Designing a minibinder against an SGNH hydrolase-type esterase

The target is an SGNH hydrolase-type esterase domain-containing protein from Alphaproteobacteria.

Target sequence: MPLGEHLKSLGISGTRVFGDSITAGFNASRTELAWPALFAEAVDGFPIRNHAIPGTVLQGSRLAEGKPRPGNGVGRFAETLLDRPHQDAILILYGYNDARYTAAPETMNVAGFVRDYTKILKALITADHRERIAIGSPPYIPDAGLSVGSTGFTGQTRGEFEAYVEAVKDLARQFSVFYAPVYESMKLFGDGTLASPDITHPNDAGHQVIFEAFRDAEGL

Starting binder sequence: MRRRERRSRDDPEYKKLRKEFLKLQKKFESSDYKKGKAHIELRELKSNPDPNDPESKKEIAEQKEKLDKLFEKHDKIFLQIVEKYKKYDKYL

Here is the predicted structure of the unmutated complex.
Amino acid sequence: MPLGEHLKSLGISGTRVFGDSITAGFNASRTELAWPALFAEAVDGFPIRNHAIPGTVLQGSRLAEGKPRPGNGVGRFAETLLDRPHQDAILILYGYNDARYTAAPETMNVAGFVRDYTKILKALITADHRERIAIGSPPYIPDAGLSVGSTGFTGQTRGEFEAYVEAVKDLARQFSVFYAPVYESMKLFGDGTLASPDITHPNDAGHQVIFEAFRDAEGL
Amino acid sequence: MRRRERRSRDDPEYKKLRKEFLKLQKKFESSDYKKGKAHIELRELKSNPDPNDPESKKEIAEQKEKLDKLFEKHDKIFLQIVEKYKKYDKYL
């Protein structure tokens, strides 16, 4: 059963979203066209509690000058997703910045992403949220965007980015949570079609595709 | 939105924090765009067919310095957002 139908059947009390700038709604022309708002409208999932912070990554990491990077997902999820008992849907969209926001691959990598995502998922499942959890693959990045990242970023290959996509898919399978194929769905539209003028954030059509990937998410 | 679900959103402190947070997000968006554009331009300069040309090396160095300054500005805005989020998040 697709996630949207499943959640409507459960009768959820709201939607919590956890992620970065894209989940904050960046480059949607209006708030109601950002993918979290589209999702909540489709599944009667109001209110939305949007815990996204622009510029953040999921894994524990450092800034280029060596100080701890603030706002990482593994360090803040308990305060936002487990701060109190609830029956909300939990939608996580991270990995985009993990791939882009490192000074060098050795300081941030797929293994650290998987380790820290695992901590989050284990805690959420222990708190009895499994059937309301969906995780999305990192959104599609155009070829031109593969060179765009944080301070010290030297670029990456498509395959290096896609390693994060596969990691999320494997985690969804491993933990029996819903998988939103965000990357895969966006890729079908061509390299730059769903990107806004800044190359790295989706336009309104891109937000629509992200929403549909979550709505139609299935268990692996 | 359900009307009953919006009572906490009438709190004057919530409205103040939301306004401040949205302002910082717009600053972040603007600096991210400028930084991203400068980053792409650096990549294009590095793909120049004559990397040993002294003029090409000078252009690359100047663009790299420009990009470093844009990163510094962007990182400061990022730190401001995280600090503001700590207060705002309590109302979610």
């Amino acid at each position: 059963m697709p996630l949207g139908e499943h959640l409507k059947s459960l009768g959820i009390s709201g939607t919590r979203v956890f992620g970065d700038s894209i989940t904050a709604g960046f480059n949607a022309s209006r708030t109601e066209l950002a993918w979290p708002a589209l999702f909540a409208e489709a599944v009667d999932g109001f209110p939305i509690r949007n815990h996204a912070i622009p510029g953040t990554v999921l894994q524990g990491s450092r800034l280029a000058e060596g100080k701890p990077r603030p706002g990482n997902g593994v360090g803040r999820f308990a305060e936002t997703l487990l701060d109190r008992p609830h029956q909300d849907a939990i939608l996580i969209l991270y990995g985009y910045n993990d791939a882009r926001y490192t000074a060098a691959p050795e300081t941030m990598n797929v293994a650290g992403f998987v380790r820290d995502y695992t901590k989050i998922l284990k805690a959420l499942i222990t708190a009895d949220h499994r059937e309301r959890i969906a995780i999305g693959s990192p959104p599609y990045i155009p070829d031109a965007g593969l060179s765009v990242g944080s301070t010290g970023f030297t670029g990456q290959t498509r395959g290096e980015f896609e390693a994060y996509v596969e990691a999320v898919k494997d985690l969804a399978r491993q933990f029996s949570v819903f998988y939103a194929p965000v990357y895969e769905s966006m890729k079908l539209f061509g390299d730059g079609t769903l990107a806004s003028p800044d190359i790295t954030h989706p336009n309104d059509a891109g937000h629509q595709v992200i929403f549909e990937a979550f709505r139609d998410a299935e268990g692996l | 939105m359900r009307r009953r679900e919006r009572r906490s959103r009438d709190d004057p402190e919530y409205k103040k924090l939301r306004k401040e947070f949205l302002k910082l997000q717009k600053k972040f968006e603007s600096s991210d765009y400028k930084k991203g554009k400068a980053h792409i331009e650096l990549r294009e300069l590095k793909s120049n067919p004559d990397p040993n040309d002294p003029e090409s090396k000078k252009e690359i160095a100047e663009q790299k310095e420009k990009l470093d300054k844009l990163f510094e500005k962007h990182d400061k805005i990022f730190l401001q957002i995280v600090e503001k989020y700590k207060k705002y998040d309590k109302y979610l």

All structures and binding effects described here are computed, and none has been measured.

Round 1. Modeling suggests that, upon Leu92Phe, the binder loses much of its affinity for the target. Leu92, the binder's C-terminal residue, rests against target His51 and hydrogen-bonds through its backbone to target Arg49. Phenylalanine keeps neither interaction and only grazes the target strand from Ile48 to Asn50. Binder His39, Ile40 and Arg43 also lose contacts, so the rigid ring may disturb the fit well beyond its own site.

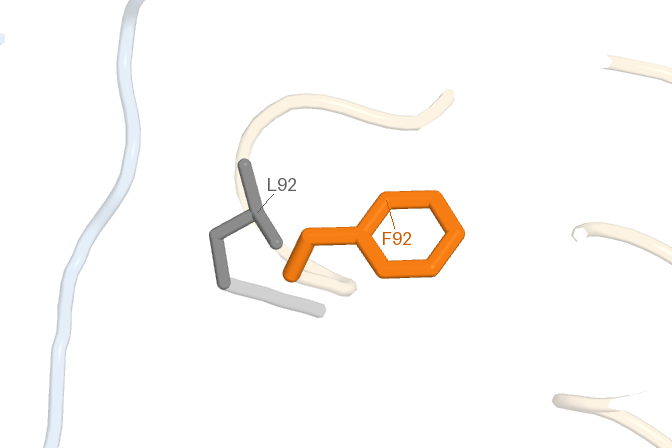
Leu92Phe, with the old binder laid onto the new pose and no target residue near enough to draw; close-ups show old side chains in gray, new ones in orange and target residues in blue. Here and below, any dashes link polar atoms that lie close in one sampled model; the discussion ignores those that don't recur across predictions.

Round 2. Phe71Ile probably impairs binding. From the binder's second helix, Phe71 lies across the target loop residues Gly149, Ser150 and Thr151, whereas isoleucine reaches only Thr151. A flat ring likely covers this stretch of small residues better than a short, branched side chain does.

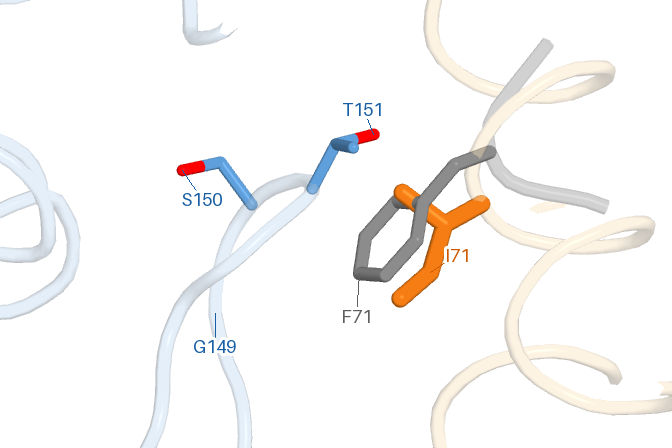
Phe71Ile beside target Gly149, Ser150 and Thr151.

Round 3. When it comes to Leu79Ala, predicted binding gets far worse. Leu79, also in the second helix, leans on target Pro70. Alanine makes no lasting contact, and the binder adopts a different pose. Proline offers a nonpolar ring to pack against, and a lone methyl group seems too short to hold the helix there.

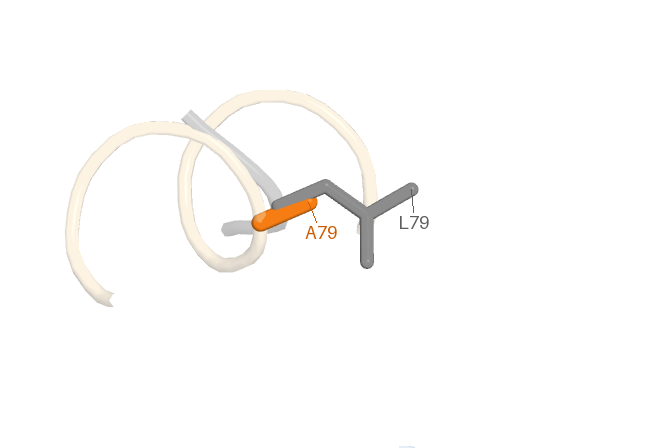
Leu79Ala, with the old binder laid onto the new pose and no target residue near enough to draw.

Round 4. Modeling suggests that Leu92Trp costs the binder a great deal of affinity. The model cannot place this variant on the target with confidence, so there are no reliable contacts to compare with leucine's hold on target Arg49 and His51. Together with round 1, this hints that large aromatic rings suit the binder's tip poorly.

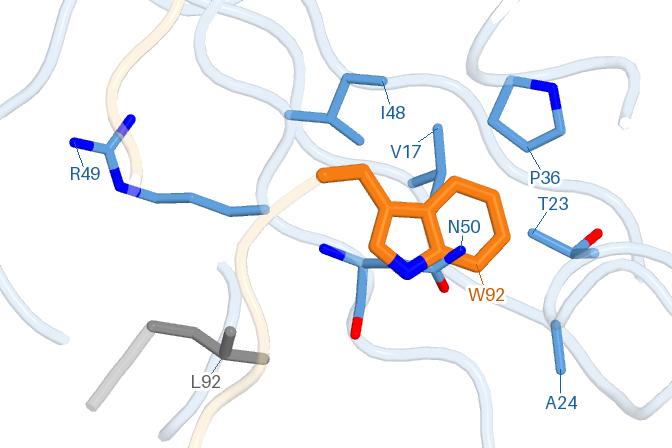
Leu92Trp, laid onto the earlier design's pose, with target residues including Ile48, Arg49 and Asn50.

Round 5. Arg9Ala + Phe28Tyr + His39Leu probably impairs binding severely. In the binder's N-terminal loop, Ala9 gives up arginine's hydrogen bond to the backbone of target Ile48. In the first helix, Tyr28 keeps target Phe26 and Pro54 but loses Gly55. His39 hydrogen-bonds to the backbone of target Ser147 and Gly149 and nestles against that loop, which Leu39 merely brushes. The pose shifts. Removing hydrogen-bonding side chains is a plausible cause, but no single mutation can be blamed.

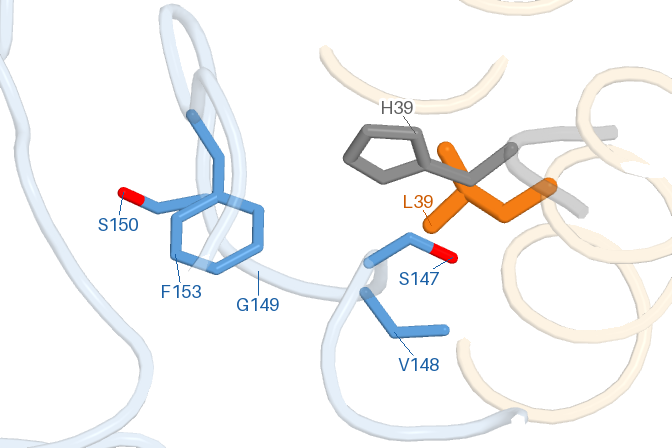
His39Leu beside target Ser147, Val148, Gly149, Ser150 and Phe153.

Round 6. With Phe28Lys, binding is predicted to get much worse. Phe28 covers target Phe26, Pro54 and Gly55, a largely nonpolar patch well suited to an aromatic ring. Lysine leaves that patch and only skims target Ala24 and Asn50, with the binder in a different pose. This single mutation suggests that the ring helps anchor the first helix.

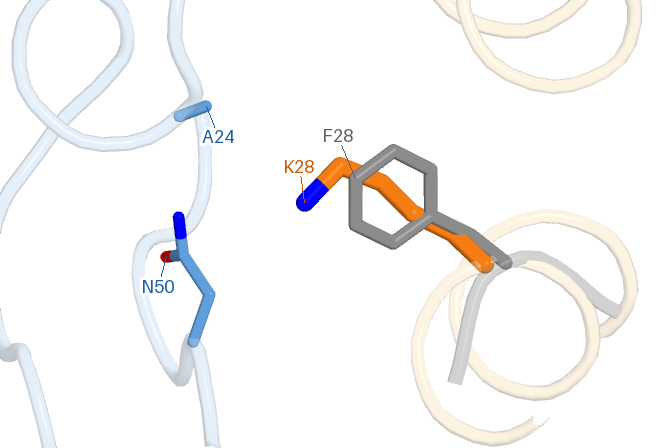
Phe28Lys, with the old binder laid onto the new pose, near target Ala24 and Asn50.

Round 7. Modeling suggests that, upon Glu29Gln, the binder gains affinity for the target. Both side chains pack against target Phe26 from the first helix, but glutamine adds a hydrogen bond to target Asn27. Its amide can donate as well as accept hydrogen bonds, and it removes a charge next to a nonpolar ring, either of which may help. This variant becomes the incumbent.

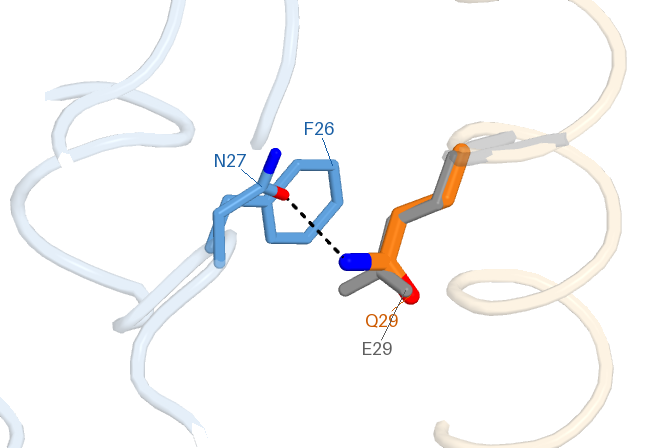
Glu29Gln beside target Phe26 and Asn27.

Round 8. Lys37Ala probably makes little difference to binding. Neither side chain makes steady contact with the target from this first-helix position. Elsewhere, binder Ile40 loses its contact with target Ile199, while binder Arg4 moves away from the like-charged target Arg84. The lysine appears dispensable, but the incumbent keeps it.

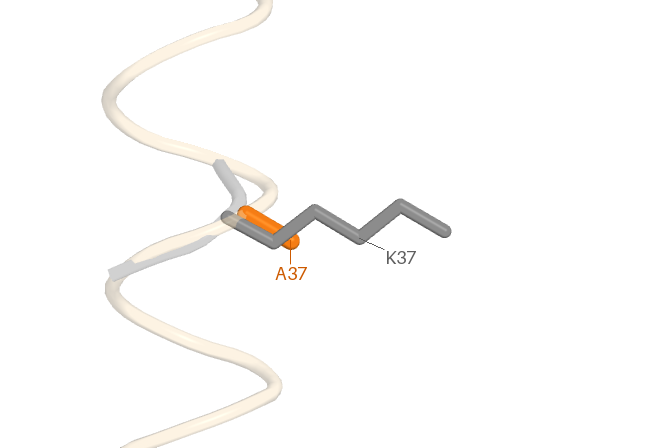
Lys37Ala, with no target residue near enough to draw.

Round 9. Turning to Phe28Arg + Phe78Trp + Ile81Val, predicted binding gets far worse. Arg28 forms a salt bridge with target Asp198 and hydrogen bonds with Asn27 and His201, but abandons Pro54 and Gly55. In the second helix, Trp78 trades target Thr56 and Pro70 for Phe26 and Pro54, and Val81 moves from Pro54 to Phe26 as the pose shifts. The mutations cannot be separated, but the new polar bonds apparently fail to make up for the rearranged packing.

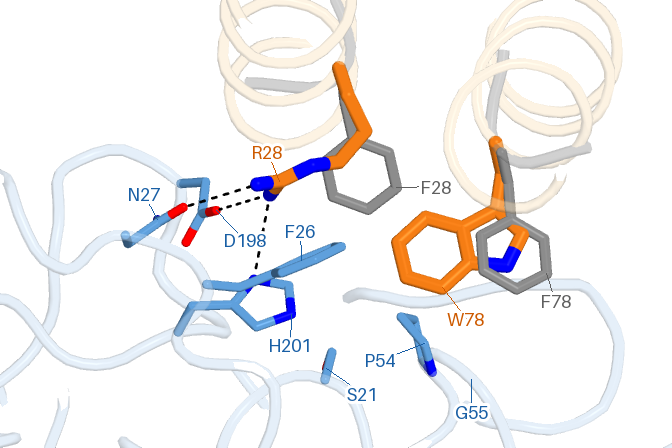
Phe78Trp and Phe28Arg, with the old binder laid onto the new pose, near target residues including Phe26, Pro54, Gly55 and Asp198.

Round 10. Modeling suggests that Arg2Lys + Ile40Leu + Asp89Gly raises the binder's affinity. Position 2 stays clear of the target. In the first helix, Leu40 keeps target Val148 and exchanges Ile199 for Ala144, another nonpolar partner. Near the end of the second helix, Gly89 forfeits aspartate's hydrogen bond to target His51. Binder Tyr85 gains contact with target Thr80, and binder Lys35 loses its bond to the backbone of target Gly149. Better packing may outweigh the lost bonds, though the credit cannot be divided. All three mutations join Gln29 in the new incumbent.

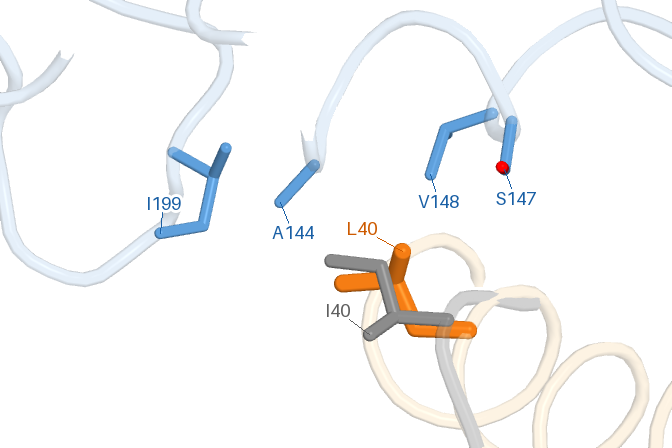
Ile40Leu beside target Ala144, Ser147, Val148 and Ile199.

Round 11. Gly36Val + Phe71His + Tyr85Ser probably leaves binding about the same. Val36 adds first-helix packing against target Val148 and Ile199. His71 loses target Ser150 but keeps a ring against Thr151 and hydrogen-bonds to it. Ser85 retains only target Ile53, giving up tyrosine's hydrogen bond to His51 and its packing on His51 and Thr80. The pose shifts, and gains may be offsetting losses. The incumbent stands.

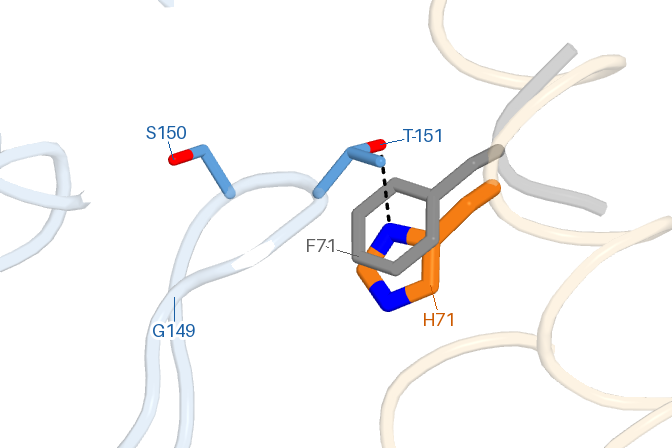
Phe71His beside target Gly149, Ser150 and Thr151.

Round 12. As for Phe28His + Phe78Thr + Gly89Glu, binding is predicted to get worse. His28 holds only Pro54 of the target patch that phenylalanine covers. Phe78 spans target Gly55, Thr56, Arg69 and Pro70, while Thr78 reaches just Gly55. Glu89 makes only faint contact with target His51 and Glu79. Replacing two broad hydrophobic rings with smaller, more polar groups is the likely cost, though their shares are unknown.

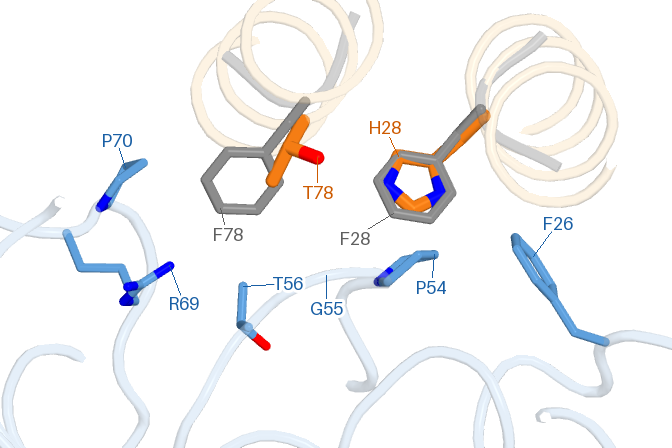
Phe78Thr and Phe28His beside target Phe26, Pro54, Gly55, Thr56, Arg69 and Pro70.

Round 13. Modeling suggests that, upon Gln25Arg + Phe71Tyr + Phe78Tyr, the binder loses affinity. In the first helix, Arg25 keeps target Phe26, loses Pro54 and hydrogen-bonds to the backbone of Ala24. Both tyrosines preserve the existing packing and add hydrogen bonds to the target backbone, Tyr71 at Gly149 and Tyr78 at Pro70. Binder Tyr85 loses target Thr80. The contacts do not readily explain the decline, though polar groups must shed water to bind, so extra hydrogen bonds need not pay.

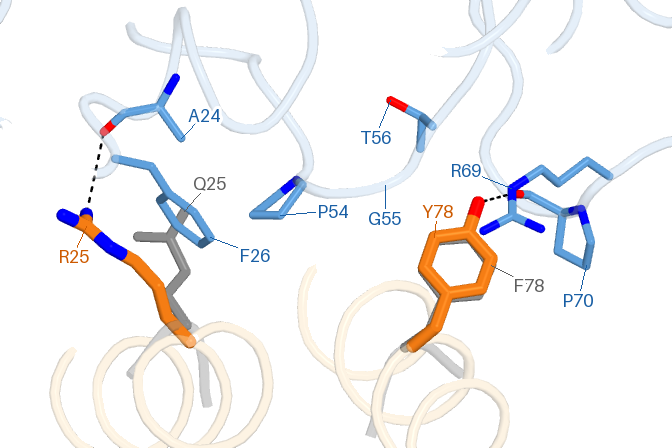
Phe78Tyr and Gln25Arg beside target residues including Ala24, Phe26, Pro54 and Pro70.

Round 14. Gly36Val alone probably makes no real difference to binding. Glycine just brushes target Val148, and valine makes only glancing contact with Val148, Asp198 and Thr200. The firmer packing of round 11 does not recur, so it may depend on the shifted pose seen there. A new backbone hydrogen bond from binder Leu92 to target Arg84 brings no evident benefit, and the incumbent keeps Gly36.

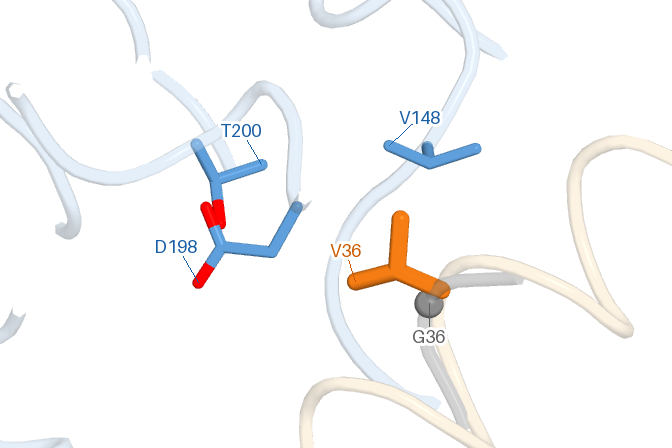
Gly36Val beside target Val148, Asp198 and Thr200.

Round 15. When it comes to Glu5Arg + Tyr33Arg + Leu40Met, predicted binding stays about where it was. Position 5, in the N-terminal loop, has no steady target contact before or after. Arg33 loses tyrosine's first-helix packing against target Asp198 and forms no salt bridge in its place. Met40 keeps target Val148 but not Ala144, while binder Lys35 regains its bond to target Gly149. These positions seem fairly tolerant, and the incumbent is unchanged.

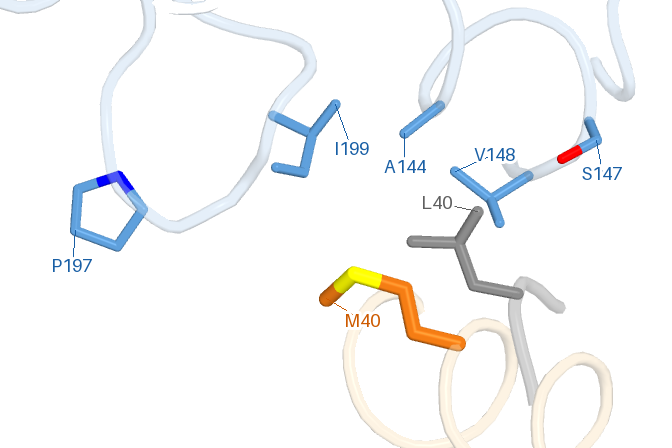
Leu40Met beside target Ala144, Ser147, Val148, Pro197 and Ile199.

Round 16. Modeling suggests that, upon Leu92Arg, the binder loses affinity. Arginine gives up the packing on target His51 and the backbone bond to Arg49, and only grazes Arg49 and Asp83. The pose shifts, and binder Tyr85 loses target Thr80. All three replacements tried here are larger than leucine, suggesting that its compact, nonpolar shape helps seat the C-terminus.

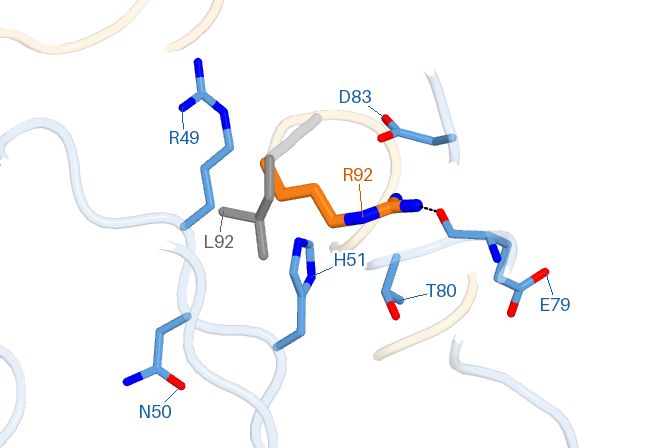
Leu92Arg beside target residues including Arg49, His51 and Asp83.

The best design is the incumbent from round 10, carrying Arg2Lys + Glu29Gln + Ile40Leu + Asp89Gly. It is predicted to bind better than the starting design, and its interface is modeled with confidence.

Final binder sequence: MKRRERRSRDDPEYKKLRKEFLKLQKKFQSSDYKKGKAHLELRELKSNPDPNDPESKKEIAEQKEKLDKLFEKHDKIFLQIVEKYKKYGKYL

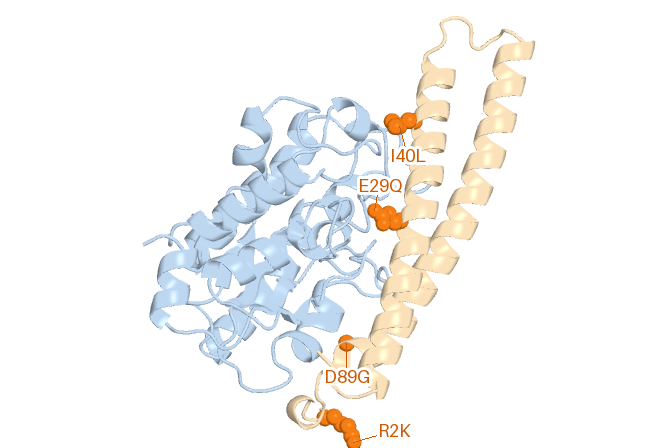
The final complex, with the target in pale blue, the binder in pale orange and side chains that differ from the start as orange spheres.

For this target, the predictions favor hydrophobic side chains fitted to several surface patches. Single mutations support binder Phe28 on target Phe26, Pro54 and Gly55, Leu79 on target Pro70, Leu92 on target His51, and a ring at position 71 against target Ser150 and Thr151. They also favor neutral Gln29 over glutamate beside target Phe26 and Asn27.

Combined mutations give weaker support for Phe78 across target Gly55, Thr56, Arg69 and Pro70, for hydrogen-bonding His39 at the target loop around Gly149, and for a nonpolar residue such as Leu40 against target Val148. Binder positions 33, 36 and 37 appear more forgiving.

The predictions argue against a charge at position 28, truncation at 79, isoleucine at 71, and bulky or charged replacements at 92. They also discourage giving up established packing for extra hydrogen bonds or a salt bridge.